# Designing a minibinder for the UPF0102 protein DEA97_09160

A phenylalanine projecting from a helix was the landmark of this site on DEA97_09160, a UPF0102 protein from Bacteroidota. The starting design was an 86-residue minibinder. All structures and binding outcomes described here came from computation, not from measurement.

Target sequence: MMNNIQLGNKGEKEAVDFLIFSGYKIIAKNWKKGKKEIDIIAKKNNTIAFIEVKTRSTDAFMDPAEAVDSKKQRNIIDAAEKYIIEKNLEEDIRFDIITLVKDSNNTRIEHYEDAFRSEPRFNHEY

Starting binder sequence: MSERERAKEAYKAALRFLHAKRNNPFARELVLKIFRENYGLDIDPKFIENAPRTPLAEVKAVLKEAMIKKFGAELVREALEELDRE

Predicted structure:
Amino acid sequence: MMNNIQLGNKGEKEAVDFLIFSGYKIIAKNWKKGKKEIDIIAKKNNTIAFIEVKTRSTDAFMDPAEAVDSKKQRNIIDAAEKYIIEKNLEEDIRFDIITLVKDSNNTRIEHYEDAFRSEPRFNHEY
Amino acid sequence: MSERERAKEAYKAALRFLHAKRNNPFARELVLKIFRENYGLDIDPKFIENAPRTPLAEVKAVLKEAMIKKFGAELVREALEELDRE
């Protein structure tokens, strides 16, 4: 049985391949700036998706909003904001979740497009 | 990126995914459905529906044949050679 780190790494590879054959171009994997992390940044058409990958060892059904709590969502949004500024992006952006259930007999992958949204925060002074 | 290059990369990614998910029969249906829908491959919808009950080798052969018909044998040959080097 693989440990949690190995499950996460294998799941991210599978998510990347799923995105590629689904028509996405992978821009970055495991993007990090300080303590900010984004699992996958991918583009399809004129939309850039910031994608969190959740891998599990059981097939428990769960609402995607519950799979990534609000603190984690905020961290991803903040990381995406840094990426957007750094790359001077003008494309539409989207926040997605890909879930993978790793079970030798019943493995599923689900892609939740636009799974969460940022609140308007660009009005805050910095 | 050209349509040809995207299709080649998609085919390679699909083969990697099918191998990683070789014990999940529903991965076979998922891949074929996406390729028919996104890349316009001529794959019988009834075959796709039955893909979970179809041996993986046969699913890969049908995908290969459909890719050859749509994009040509040279693209498929390039993809397979690139995969062998990975």

That landmark, target Phe21, was surrounded by Ala10, Ala13, Ala14 and Phe17 from binder helix 1 and by Val31, Ile34 and Phe35 from helix 2. Binder Arg16 and Lys21 formed salt bridges with target Asp17 and Glu14, respectively. Each variant carried substitutions in the binder and was compared with the baseline, the best design up to that point.

## The connecting loop and its flanking helices

Asn23 to Arg, Leu30 to Pro and Ile34 to Leu were together predicted to be strongly deleterious. Loop residue Asn23 had made no lasting contact, whereas Leu30 and Ile34 had rested against target Phe18 and Phe21. The variant could not be placed reliably on the target. Proline lacks a backbone NH and may have disrupted helix 2.

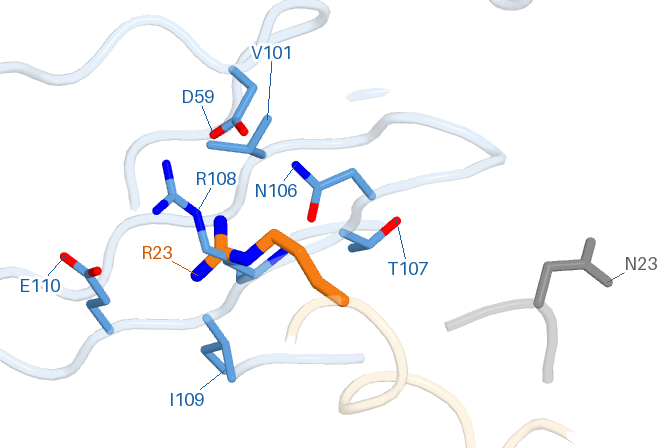
Asn23 to Arg, overlaid on the baseline's pose near target Asn106, Thr107 and Arg108, with the old side chain gray, the new one orange and target residues blue. Here and below, any dashes link polar atoms that lie close in one sampled model; the description keeps to bonds found in a majority of the models.

Arg6 to Met with Lys21 to Met was predicted to be beneficial, and this variant became the baseline. Both positions lay in helix 1. Met6 reached target Gly23, where the arginine had made no stable contact. Met21 gave up the lysine's salt bridge and its contact with target Thr107, only grazing target Glu14, while binder Phe17 gained contact with that glutamate. The bridge was thus dispensable, perhaps because exposed charges are already well satisfied by water. Neither methionine could be credited alone.

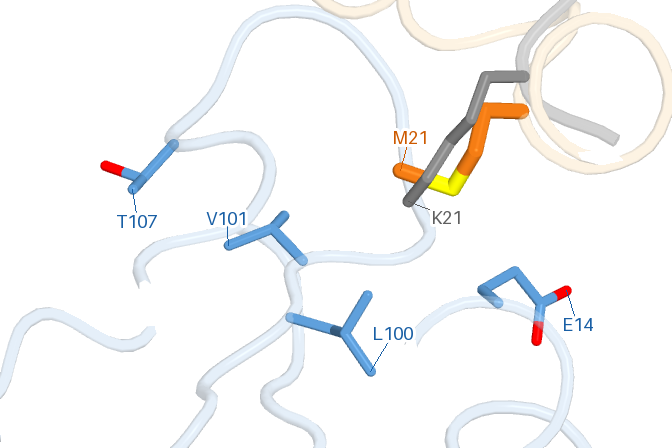
Lys21 to Met, with target Glu14, Leu100 and Thr107.

## Contacts along the target helix

The combination of Arg16 to Ile, Phe35 to Leu and Tyr39 to Phe was predicted to be highly deleterious. The binder adopted another pose, with Ile16 against target Ile77 and Glu81. Isoleucine could not keep the salt bridge to target Asp17, Leu35 lost touch with target Phe21, and Phe39 lacked the hydroxyl for hydrogen bonding to that residue's backbone.

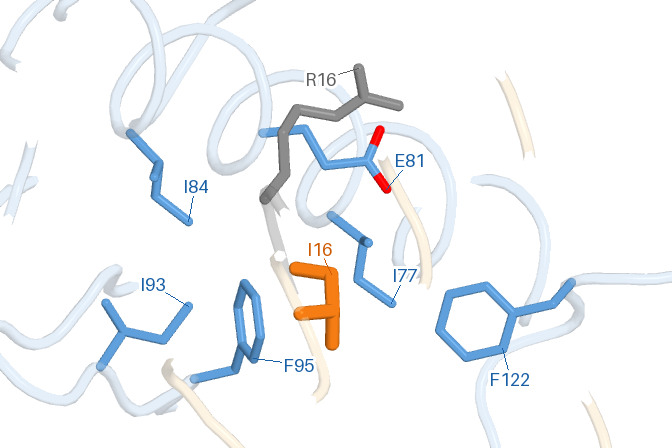
Arg16 to Ile, with the earlier binder overlaid on the variant's pose, near target Ile77 and Glu81.

For Ala10 to Phe, Ala20 to Met and Ile34 to Val, the predicted effect was severely deleterious. No dependable binding arrangement emerged. The alanines had sat against target Phe21 and Glu14, respectively, so larger side chains may have crowded the interface, while valine shortened another neighbor of target Phe21.

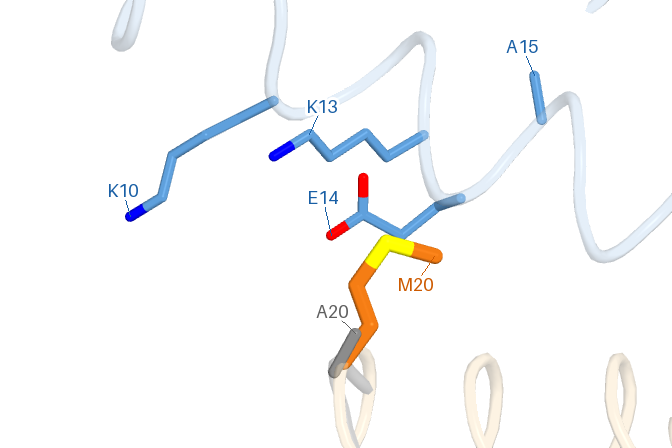
Ala20 to Met, overlaid on the baseline's pose beside target Lys13 and Glu14.

Glu9 to Leu with Leu30 to Arg was also predicted to be strongly deleterious. Glu9 had only brushed target Ile20; in a changed pose, Leu9 met target Ile20, Ile26 and Lys29. Arg30 traded the leucine's nonpolar contact with target Phe18 for contact with target Phe21 and a hydrogen bond to its backbone. New contacts did not guarantee a better design.

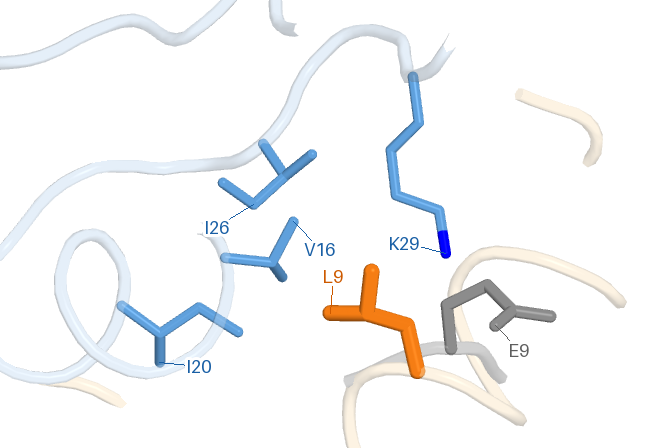
Glu9 to Leu, with the earlier binder overlaid on the variant's pose, near target Ile20, Ile26 and Lys29.

Pairing Arg16 to Trp with Pro25 to Arg had a large deleterious effect in the prediction, leaving the binder's position uncertain. Tryptophan offered no charge to pair with target Asp17. Pro25 had not engaged the target, although it may have helped to start helix 2.

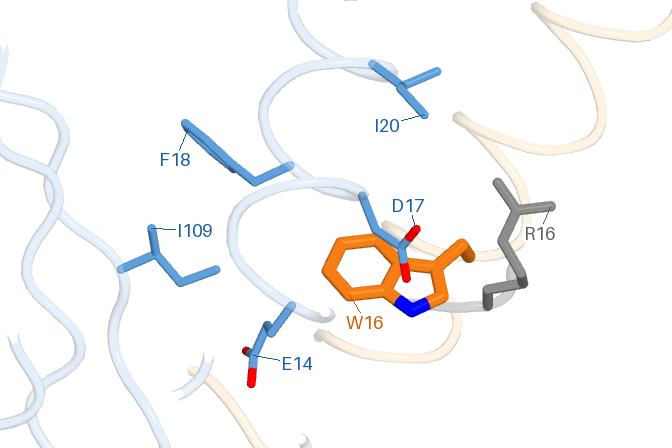
Arg16 to Trp, with target Glu14, Asp17 and Ile20.

## Around target Phe21

Ala10 to Glu and Val31 to Ala were jointly predicted to be very deleterious. Both new residues still touched target Phe21, and Glu10 also reached target Ile20, putting a carboxylate on a nonpolar surface. Elsewhere, binder Met6 left target Gly23, binder Phe17 left target Glu14, and binder Tyr39 lost its backbone hydrogen bond.

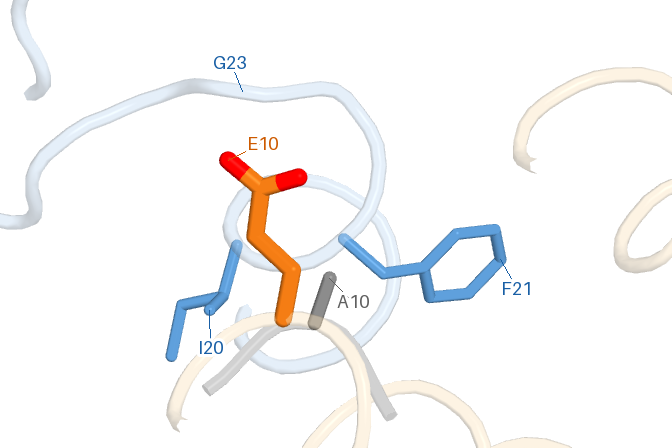
Ala10 to Glu, with target Ile20, Phe21 and Gly23.

A variant with Ala10 to Phe, Met21 to Phe and Val31 to Ile was predicted to be sharply deleterious. Binder Phe10 spread across target Ile20, Phe21 and Gly23, the new ring at binder position 21 met target Glu14, Leu100 and Thr107, and Ile31 kept the valine's contact. Yet binder Met6 and Phe17 again lost target Gly23 and Glu14, suggesting that the added bulk disturbed the fit.

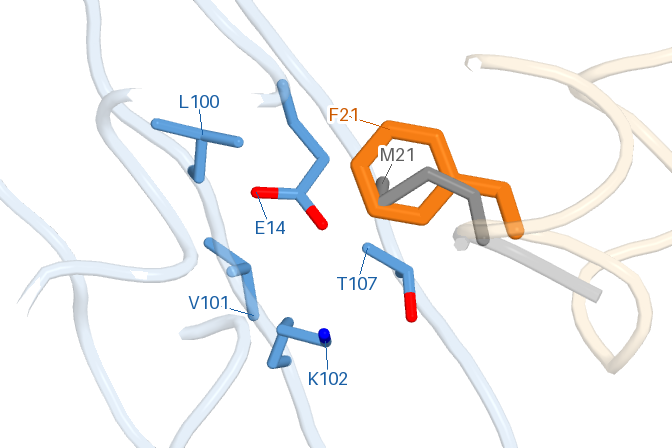
Met21 to Phe, with target Glu14, Leu100 and Thr107.

The prediction for Ala20 to Glu with Phe26 to Arg was strongly deleterious. The binder shifted pose, and neither new residue held a target contact. Ala20 had rested on target Glu14, so repulsion between glutamates was a plausible cause. Phe26, in helix 2, had made no lasting target contact.

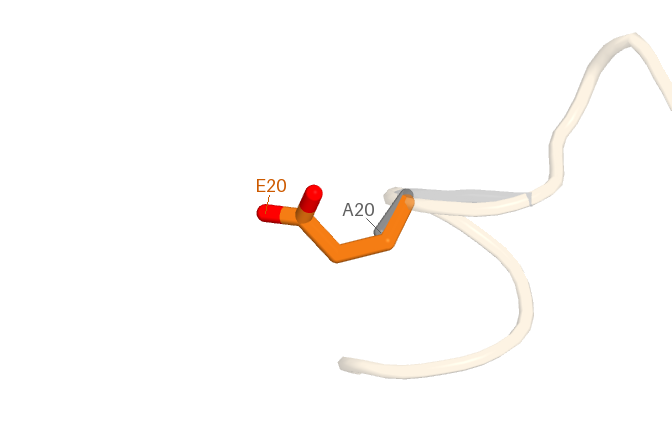
Ala20 to Glu, with the earlier binder overlaid on the variant's pose and no target residue close enough to draw.

Ala10 to Asn, Asn23 to Met and Phe26 to Ile made a variant predicted to be highly deleterious. Asn10 set a polar amide against target Phe21, Met23 skimmed target Asn105 and Asn106, and position 26 stayed out of contact. Binder Met6 and Phe17 lost the same contacts as before, a pattern consistent with position 10 having little room to spare.

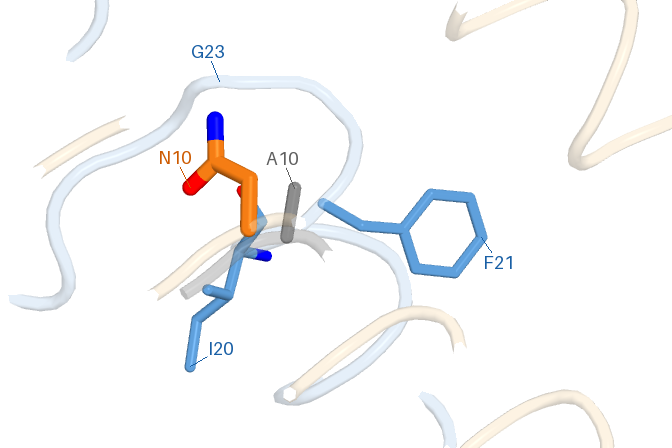
Ala10 to Asn, with target Ile20, Phe21 and Gly23.

## The polar edges

Arg16 to Glu, Phe26 to Leu and Asn38 to Asp were predicted to be severely deleterious as a set. The complex had no trustworthy arrangement. Charge reversal at position 16 would have replaced attraction to target Asp17 with repulsion. Asn38 had only lightly touched target Ser22, and Phe26 had been out of contact.

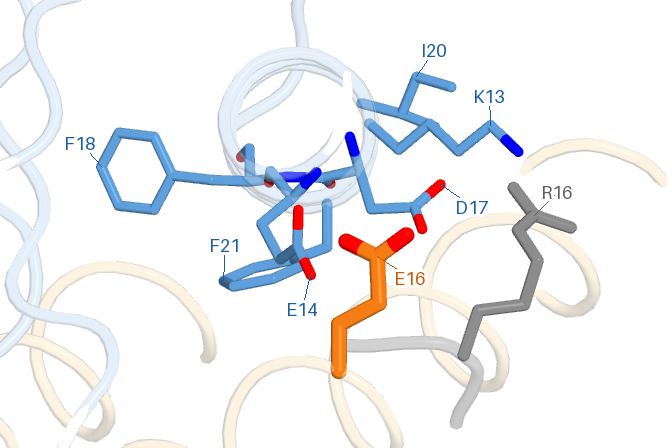
Arg16 to Glu, overlaid on the baseline's pose near target Glu14 and Asp17.

A strongly deleterious effect was predicted for Arg16 to Ser, Leu30 to Ala and Asn38 to Phe, with the pose again unresolved. Serine could form no salt bridge with target Asp17, alanine offered less surface to target Phe18, and phenylalanine added bulk beside target Ser22. Losing the positive charge was common to all the position 16 variants, although it never happened in isolation.

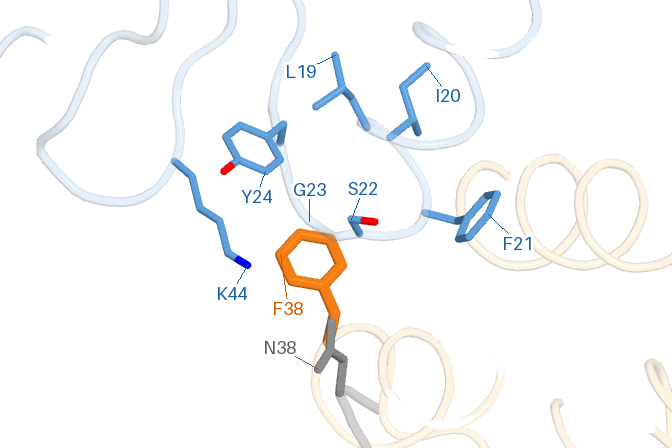
Asn38 to Phe, overlaid on the baseline's pose near target Ser22, Gly23 and Lys44.

## The aromatic pair, target Phe18 and Phe21

Ala10 to Val with Val31 to Ala was predicted to be deleterious by a wide margin. Both original residues had touched target Phe21, and moving bulk from one to the other yielded no reliable complex. Valine's branch near the backbone may have suited helix 1 poorly, while Ala31 may have left a gap.

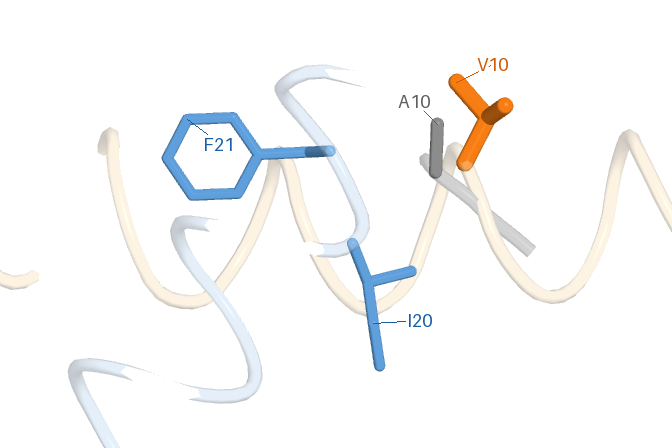
Ala10 to Val, overlaid on the baseline's pose beside target Ile20 and Phe21.

Together, Ala13 to Phe, Leu30 to Phe and Phe35 to Tyr were predicted to be very deleterious, and the binder had no convincing placement. Ala13 had nestled among target Asp17, Ile20 and Phe21, where a ring probably could not fit. The other substitutions added bulk beside target Phe18 and a hydroxyl near target Phe21.

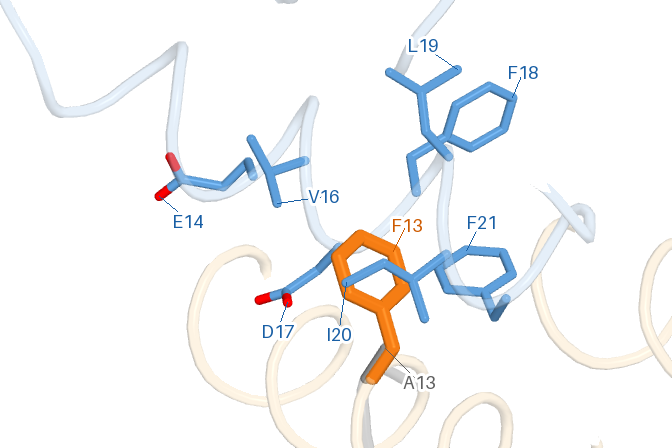
Ala13 to Phe, overlaid on the baseline's pose among target Asp17, Ile20 and Phe21.

Ala14 to Gly, Asn24 to Asp and Ile34 to Lys were predicted to be beneficial, and were carried forward as the new baseline. Ile34 had touched only target Phe21, whereas Lys34 extended across target Phe18, Phe21 and Ser22. Lysine's hydrocarbon stem can cover rings while its charge remains in water. Gly14 largely withdrew from target Phe21, and Asp24 turned a glancing loop contact into a steady one with target Thr107.

The surroundings adjusted too. Binder Asn38 settled against target Ser22 and hydrogen bonded to target Lys44, and binder Tyr39 moved its hydrogen bond from the backbone of target Phe21 to that of Ile20. Binder Met6 lost target Gly23, and binder Ala13 lost target Phe21. The gain could not be assigned to any single substitution.

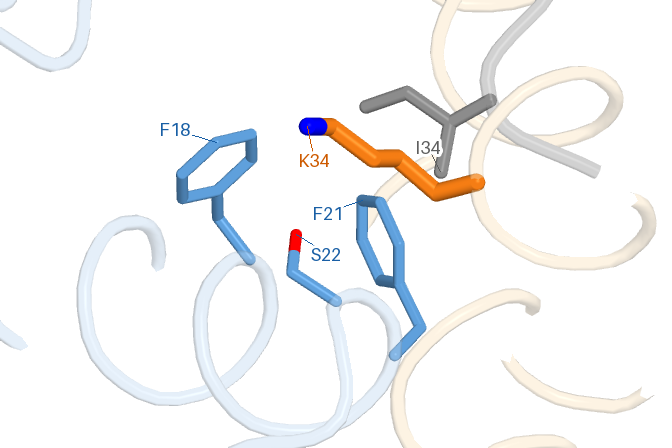
Ile34 to Lys, with target Phe18, Phe21 and Ser22.

Leu30 to Phe with Glu86 to Tyr was predicted to be strongly deleterious. No credible pose was found. Since the terminal Glu86 had not engaged the target, the likelier cause was a rigid ring fitting poorly where leucine had met target Phe18.

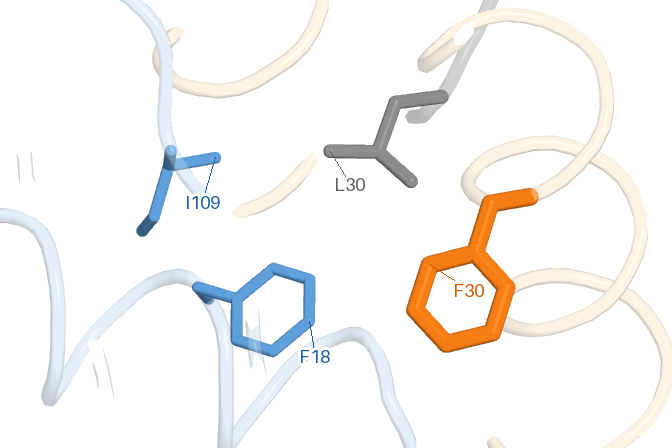
Leu30 to Phe, overlaid on the baseline's pose near target Phe18 and Ile109.

## The face of binder helix 1

The predicted effect of Ala10 to Leu with Ala13 to Val was severely deleterious, and the binding geometry became uncertain. Ala10 had touched target Ile20 and Phe21, and Ala13 target Asp17 and Ile20. Even nonpolar additions may have held the helices too far apart.

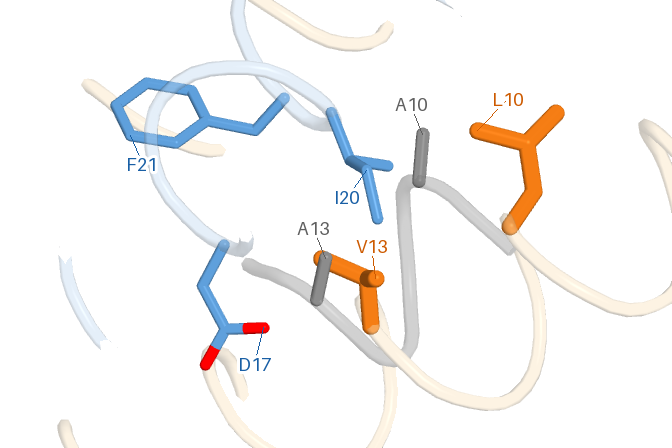
Ala10 to Leu and Ala13 to Val, with target Asp17, Ile20 and Phe21.

Lys12 to Arg with Ala13 to Val was likewise predicted to be highly deleterious, with no reliable placement. Lys12 had made no stable target contact and its charge was conserved, so suspicion fell on valine crowding target Asp17 and Ile20.

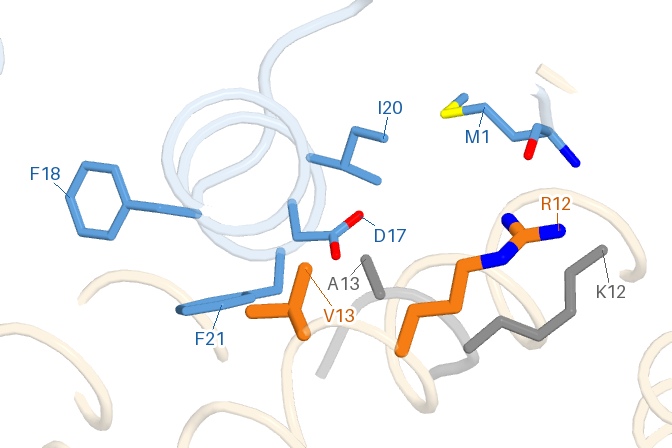
Lys12 to Arg and Ala13 to Val, overlaid on the baseline's pose near target Asp17 and Ile20.

Phe17 to Tyr, Lys34 to Phe and Phe35 to Ala were predicted to be deleterious, though less drastically. Tyr17 retained target Phe18, Phe21 and Ile109 but lost target Glu14 and Asp17. Phe34 touched the same residues as the lysine. Ala35 no longer reached target Phe21, and binder Leu30 gained contact with that ring as binder Ala10 lost it. Poorer enclosure of the ring may have contributed.

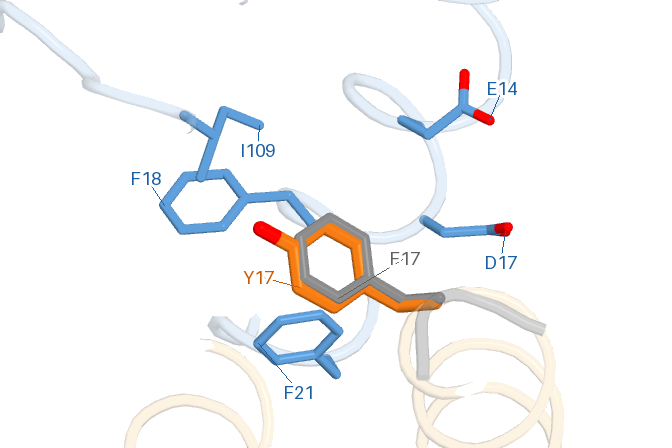
Phe17 to Tyr, with target Asp17, Phe18, Phe21 and Ile109.

## What the site asked of a binder

The best design combined Arg6 to Met, Ala14 to Gly, Lys21 to Met, Asn24 to Asp and Ile34 to Lys. It was predicted to be a large improvement on the start, with a confidently modelled interface.

Final binder sequence: MSEREMAKEAYKAGLRFLHAMRNDPFARELVLKKFRENYGLDIDPKFIENAPRTPLAEVKAVLKEAMIKKFGAELVREALEELDRE

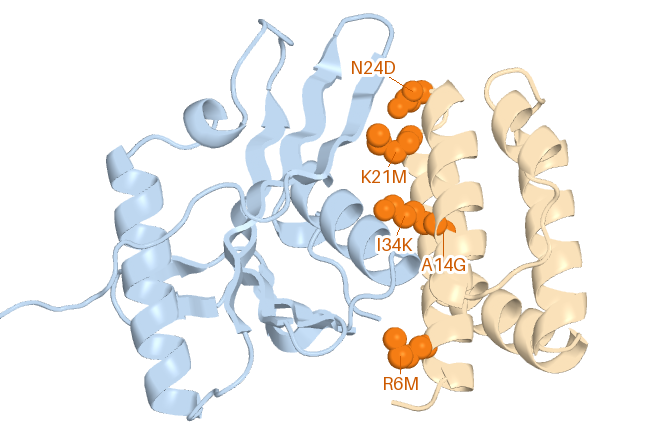
The final complex, with the target pale blue, the binder pale orange and side chains that differ from the start as orange spheres.

Because substitutions always came in groups, preferences at single positions remained inferences. The predictions favored a nonpolar enclosure for target Phe18 and Phe21, built from binder Phe17, Leu30, Val31 and Phe35 and extended by the long side chain of Lys34. They favored alanine at binder positions 10, 13 and 20, close against the target helix, and a positive Arg16 opposite target Asp17.

At the edges, the favored design placed Met21 against target Glu14 and strand residues Thr107, Arg108 and Ile109, with Asp24 also on target Thr107. Binder Asn38 supplied hydrogen bonds to target Lys44 and the Ser22 backbone, and binder Tyr39 to the target Ile20 backbone. The predictions argued against enlarging the interface alanines, removing the charge at position 16, replacing Leu30 or shrinking the side chains at positions 31 and 35.